The starting design is a nanobody of 122 residues, and its target is a CheW-like domain-containing protein from Gammaproteobacteria.

Target: MAQLPSDISSLLIPMQGRPWMVPNIVVAEVIPLRQPDRPGHGPEWLLGWLSWRDQQIPLLSFEKLNESGQVTIGQDARIAVLNTVASKAPFYAVIVQGIPRLMKVAKDDPVEEPVDTGPAEAMYIQVGGDLAVIPDLDAIEGAVAGLQKPA

Starting design: QVQLQESGGGLVQAGDSLRLSCTTSGSTFDIYAMGWFRQAPGEEREFGASIDNGGGTKYADSVKGRFTISRDNAKNTVYLQMNSLKAEDTAVYYCAADLFFPSDRAEEYDYWGQGTQVTVSS

All structures here are predicted, and the binding outcomes are computed from them rather than measured. Numbering is sequential along each chain, not by an antibody scheme.

The nanobody's CDR3 sets F100 against a largely hydrophobic target patch formed by L33, R34, Q35, L59, I73 and I95, with L99 and F101 packing alongside. In CDR2, N53 hydrogen-bonds to the backbone of target V71 and I73. In CDR1, D30 forms a salt bridge with target K64, and S27 bonds to target E44 and K64.

## Round 1

Problem: Is any binding penalty predicted from F to L at position 101?

Solution: Yes, a penalty. In CDR3, F101 packs against target L33 and R34, whereas the leucine variant has no reliable pose. The broader ring may help seat the loop in this design.

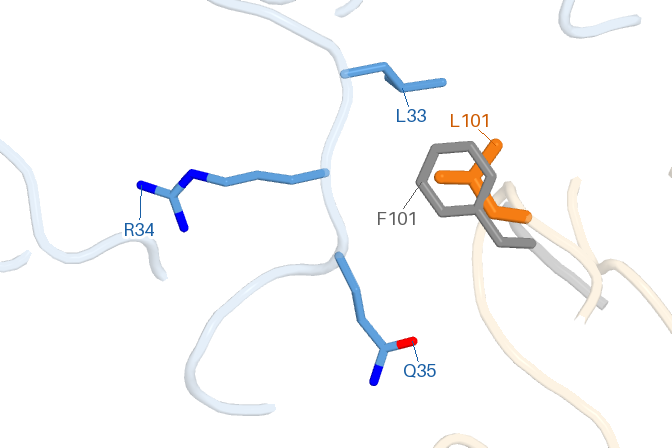
F to L at position 101 near target L33, R34 and Q35, with the old side chain gray, the new one orange and the target blue. The close-ups each come from a single predicted structure, whose polar contacts are dashed; some don't hold up in repeat predictions, and the text doesn't count them.

## Round 2

Problem: How is predicted binding affected by F to Y at position 101 with Y to R at position 111?

Solution: Very negatively. F101 rests on target L33 and R34, while Y111, also in CDR3, only grazes target P39. The variant cannot be placed confidently, and neither change can be singled out.

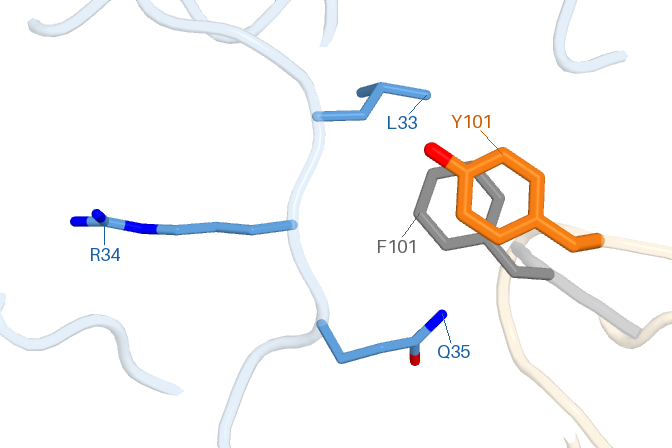
F to Y at position 101, with target L33, R34 and Q35.

## Round 3

Problem: With D to R at position 98, is the nanobody expected to hold the target as well as before?

Solution: Yes, and even better. This CDR3 residue trades a hydrogen bond to target Q35 for packing against it. Arginine's longer chain may offer more surface, though the charge reversal could also matter. This becomes the running best.

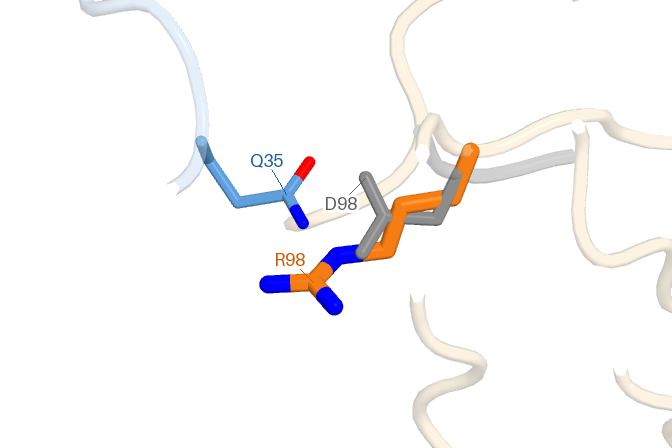
D to R at position 98, with target Q35.

## Round 4

Problem: Does N to E at position 53, with R to Y at position 98, damage modelled binding?

Solution: It does, severely. N53 bonds to the backbone of target I73 and R98 packs on target Q35, but no dependable pose emerges once both are replaced. Either change could be responsible.

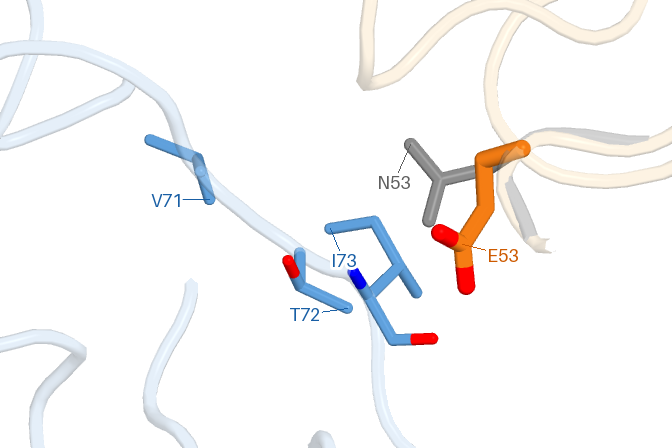
N to E at position 53, laid onto the earlier pose, with target V71, T72 and I73.

## Round 5

Problem: Is complex formation predicted to be favoured or disfavoured by F to L at position 101, now with R98 present?

Solution: Disfavoured. The ring packs on target L33, while leucine merely brushes target Q35. Losing that hydrophobic contact probably accounts for the drop.

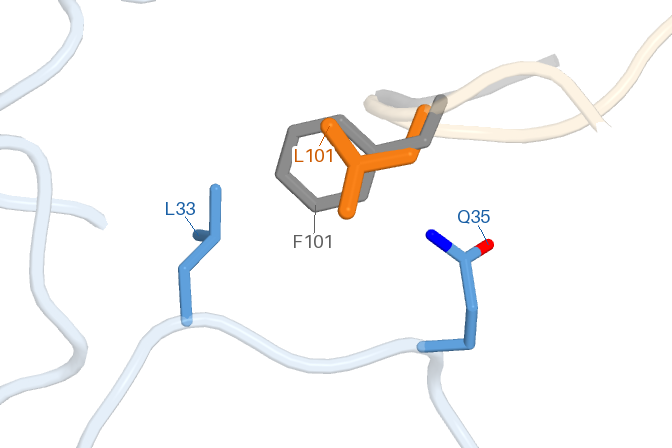
F to L at position 101, with target L33 and Q35.

## Round 6

Problem: Is any binding penalty expected from L to Y at position 99?

Solution: Yes, a large one. Tyrosine keeps leucine's packing on target P36 and L47, adds packing on Q35 and bonds to the L47 backbone. However, its own backbone bond to Q35 disappears. Elsewhere, binder D110 gains a bond to Q35, and S27 loses its backbone bond to target E44. These exchanges do not readily explain so large a loss.

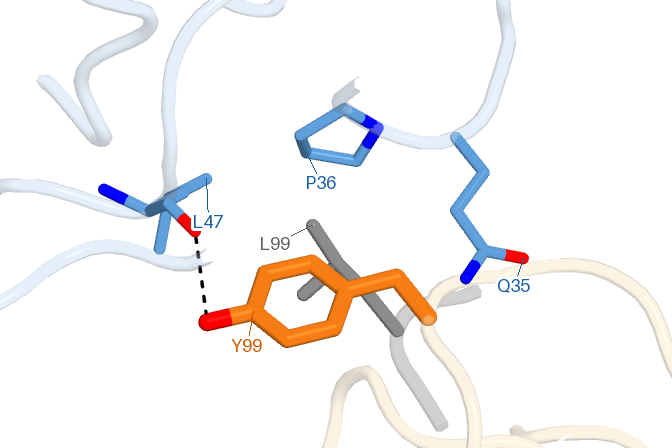
L to Y at position 99, with target Q35, P36 and L47.

## Round 7

Problem: How does N to R at position 53 affect computed binding?

Solution: Negatively. Asparagine packs on target I73 and bonds to its backbone. Arginine instead packs on and bonds to target Q35, and the nanobody sits differently. The original site may lack room for a long side chain.

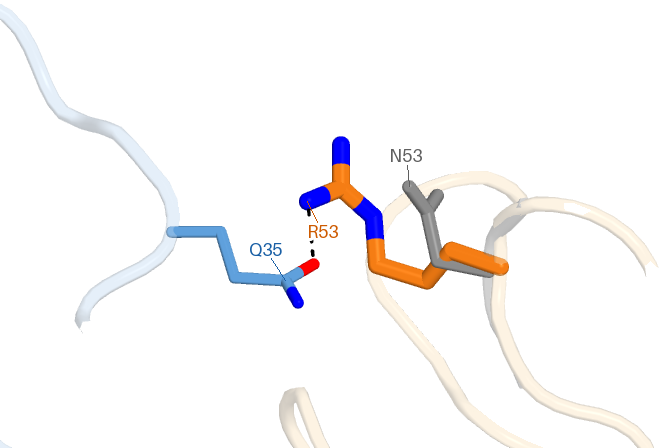
N to R at position 53, with target Q35 and the old binder laid onto the new pose.

## Round 8

Problem: Does a variant with L to I at position 99 and F to L at position 101 hold on as well in the model?

Solution: No, far less well. I99 still packs on target P36 and L47 but lacks the backbone bond to Q35. L101 only skims target L33 and I73, where phenylalanine packs on L33. Both losses may contribute.

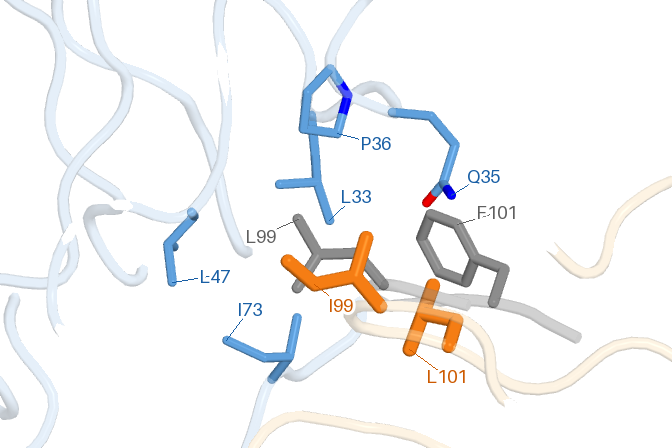
L to I at position 99 and F to L at position 101, with target L33, Q35, P36, L47 and I73.

## Round 9

Problem: Does G to S at position 56 damage predicted binding?

Solution: It doesn't; binding is essentially stable. Neither residue at this CDR2 position makes lasting contact with the target. The running best keeps glycine.

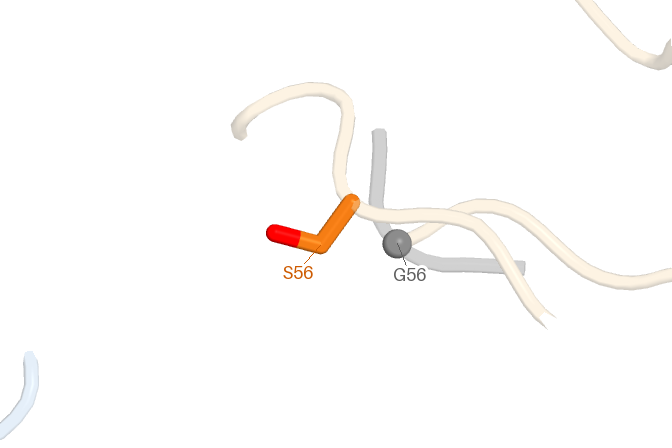
G to S at position 56, with no target residue close enough to draw.

## Round 10

Problem: Does the model favour or disfavour the complex after D to V at position 30 and F to Y at position 100?

Solution: It strongly disfavours it, and finds no trustworthy pose. Valine cannot make D30's salt bridge to target K64. Tyrosine adds a polar hydroxyl to the ring that meets target L59, I73 and I95. Either could be costly.

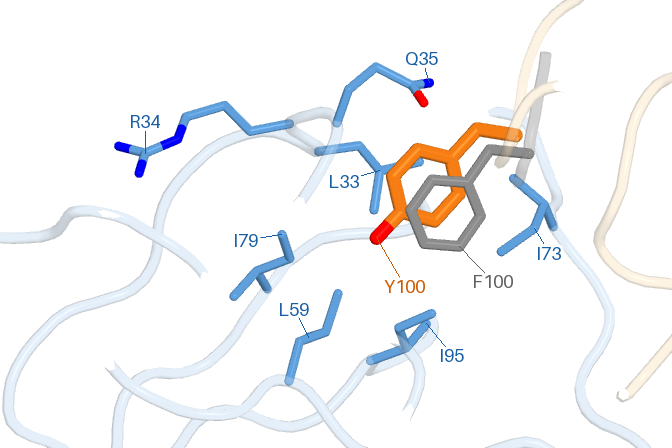
F to Y at position 100, with target L33, R34, Q35, L59, I73, I79 and I95.

## Round 11

Problem: Is any binding penalty computed for S to N at position 27?

Solution: None to speak of, and no bonus either. Serine's side-chain bond to target E44 goes, while the backbone bonds to E44 and K64 remain. The side chain seems to add little, and S27 stays.

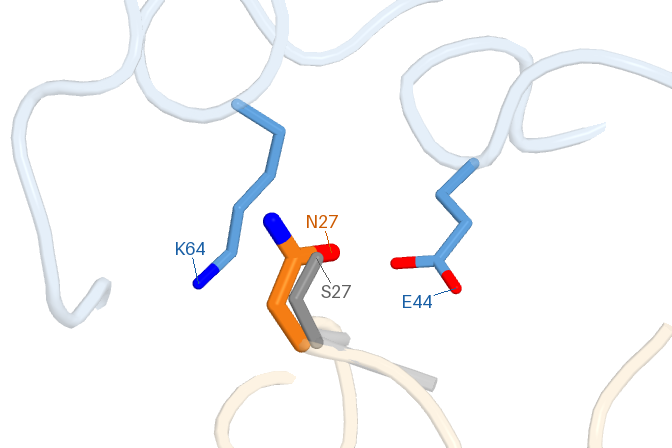
S to N at position 27, with target E44 and K64.

## Round 12

Problem: How does predicted binding respond to N to S at position 53?

Solution: Positively. Both residues pack on target I73 and bond to its backbone, so the contacts alone do not explain the gain. The smaller serine may fit more easily. It joins R98 in the running best.

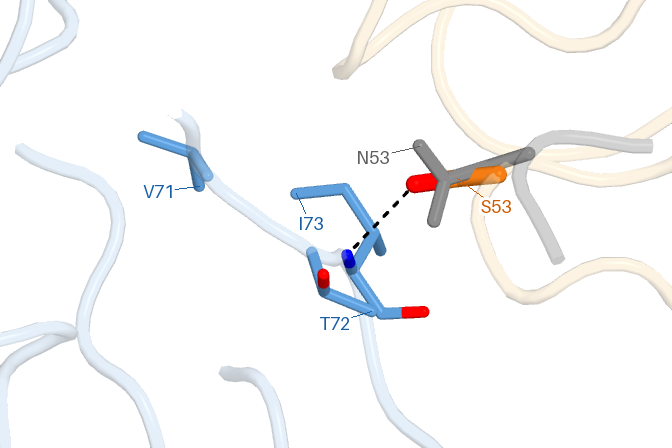
N to S at position 53, with target V71, T72 and I73.

## Round 13

Problem: With D to L at position 30 and F to L at position 101, is the hold predicted to be as good as before?

Solution: No, it is much weaker, with no credible pose. Leucine cannot reproduce D30's salt bridge to target K64 or its bond to the V71 backbone. The ring that meets target L33 is also gone, so the cause is unresolved.

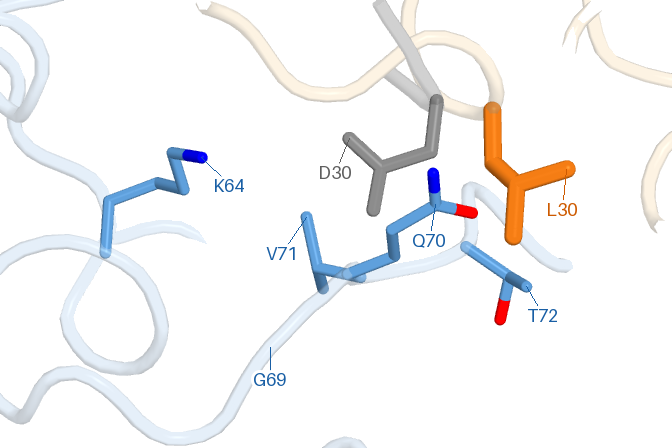
D to L at position 30, with target K64, G69, Q70, V71 and T72.

## Round 14

Problem: Does L to Y at position 99 damage modelled binding with S53 present?

Solution: It does; binding suffers. Tyrosine retains the backbone bond to target Q35 and packing on P36, and adds packing on L47. Binder F100 also gains contact with Q35. These contacts leave the decline unexplained.

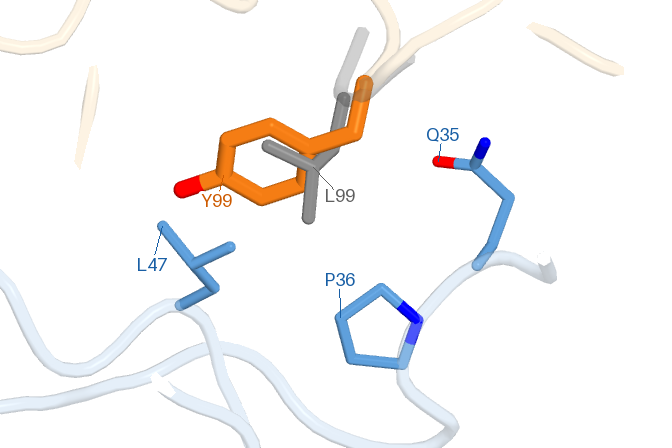
L to Y at position 99, with target Q35, P36 and L47.

## Round 15

Problem: Are D to E at position 30 and F to L at position 100 predicted to favour or disfavour the complex?

Solution: They disfavour it. E30 preserves aspartate's contacts, but L100 keeps only target L33, losing R34, L47, L59, I73 and I95. Binder F101 picks up target R34, while S27 loses its bonds to E44 and K64. The missing ring is the likelier cause, though it is not tested alone.

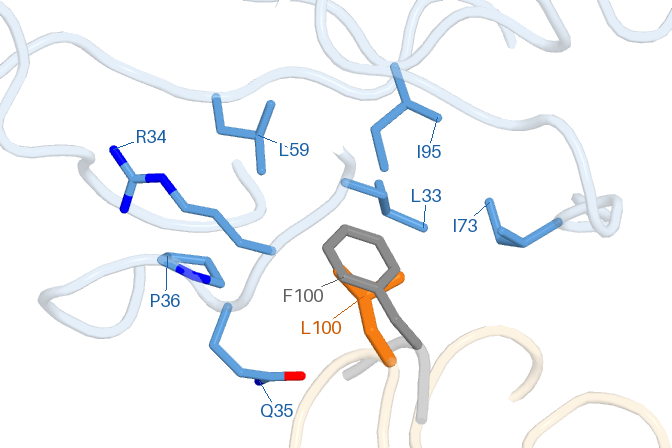
F to L at position 100, with target L33, R34, Q35, P36, L59, I73 and I95.

## Round 16

Problem: Is any binding penalty predicted from L to Y at position 99 together with F to L at position 101?

Solution: None; it's a bonus. Position 99 keeps its backbone bond to target Q35, shifts its packing from P36 to R38 and bonds to the L47 backbone. L101 retains target L33, adds R34 and bonds to Q35 through its own backbone. Binder Y32, D52 and F100 gain contacts with target R38, G74 and Q35 respectively, while S27 releases E44 and K64.

Each change fares worse alone in earlier rounds, so the pair may let CDR3 settle differently, although L101 is never tried alone with S53. Both are carried forward.

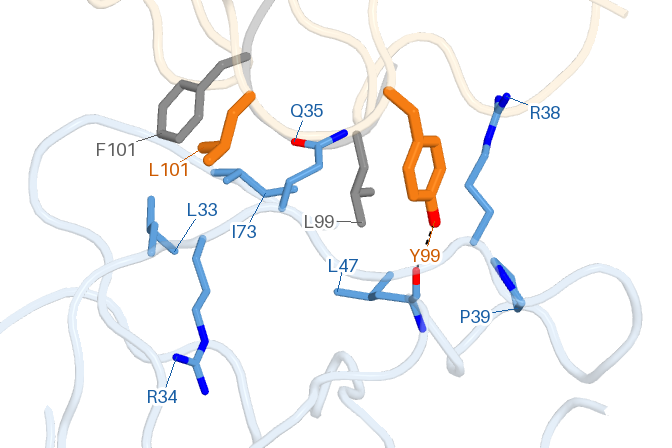
L to Y at position 99 and F to L at position 101, with target L33, R34, Q35, R38, P39, L47 and I73.

## What this target wants

The best design overall carries S53, R98, Y99 and L101. It is predicted to bind far better than the start, with a confidently modelled interface.

Final design: QVQLQESGGGLVQAGDSLRLSCTTSGSTFDIYAMGWFRQAPGEEREFGASIDSGGGTKYADSVKGRFTISRDNAKNTVYLQMNSLKAEDTAVYYCAARYFLPSDRAEEYDYWGQGTQVTVSS

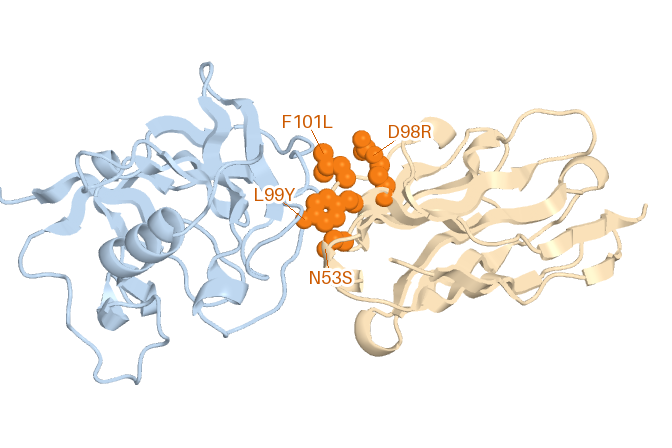
The final complex, with the target pale blue, the binder pale orange and the changed side chains as orange spheres.

The predictions favor phenylalanine at binder position 100, against target L47, L59, I73 and I95, and an acid at 30, facing target K64. They favor small, polar serine at 53, beside the target's I73 backbone. Arginine is preferred to aspartate at 98, though it has no clear final contact. Y99 and L101 are favored as a pair, both bonding to target Q35 through their backbones, while binder Y32 and D110 engage target R38.

The changes tried at 27 and 56 matter little. The predictions argue against long, charged residues at 53 and against changing 99 or 101 alone. Hydrophobic residues at 30 and replacements for F100 also look unfavorable, though that evidence comes only from paired changes.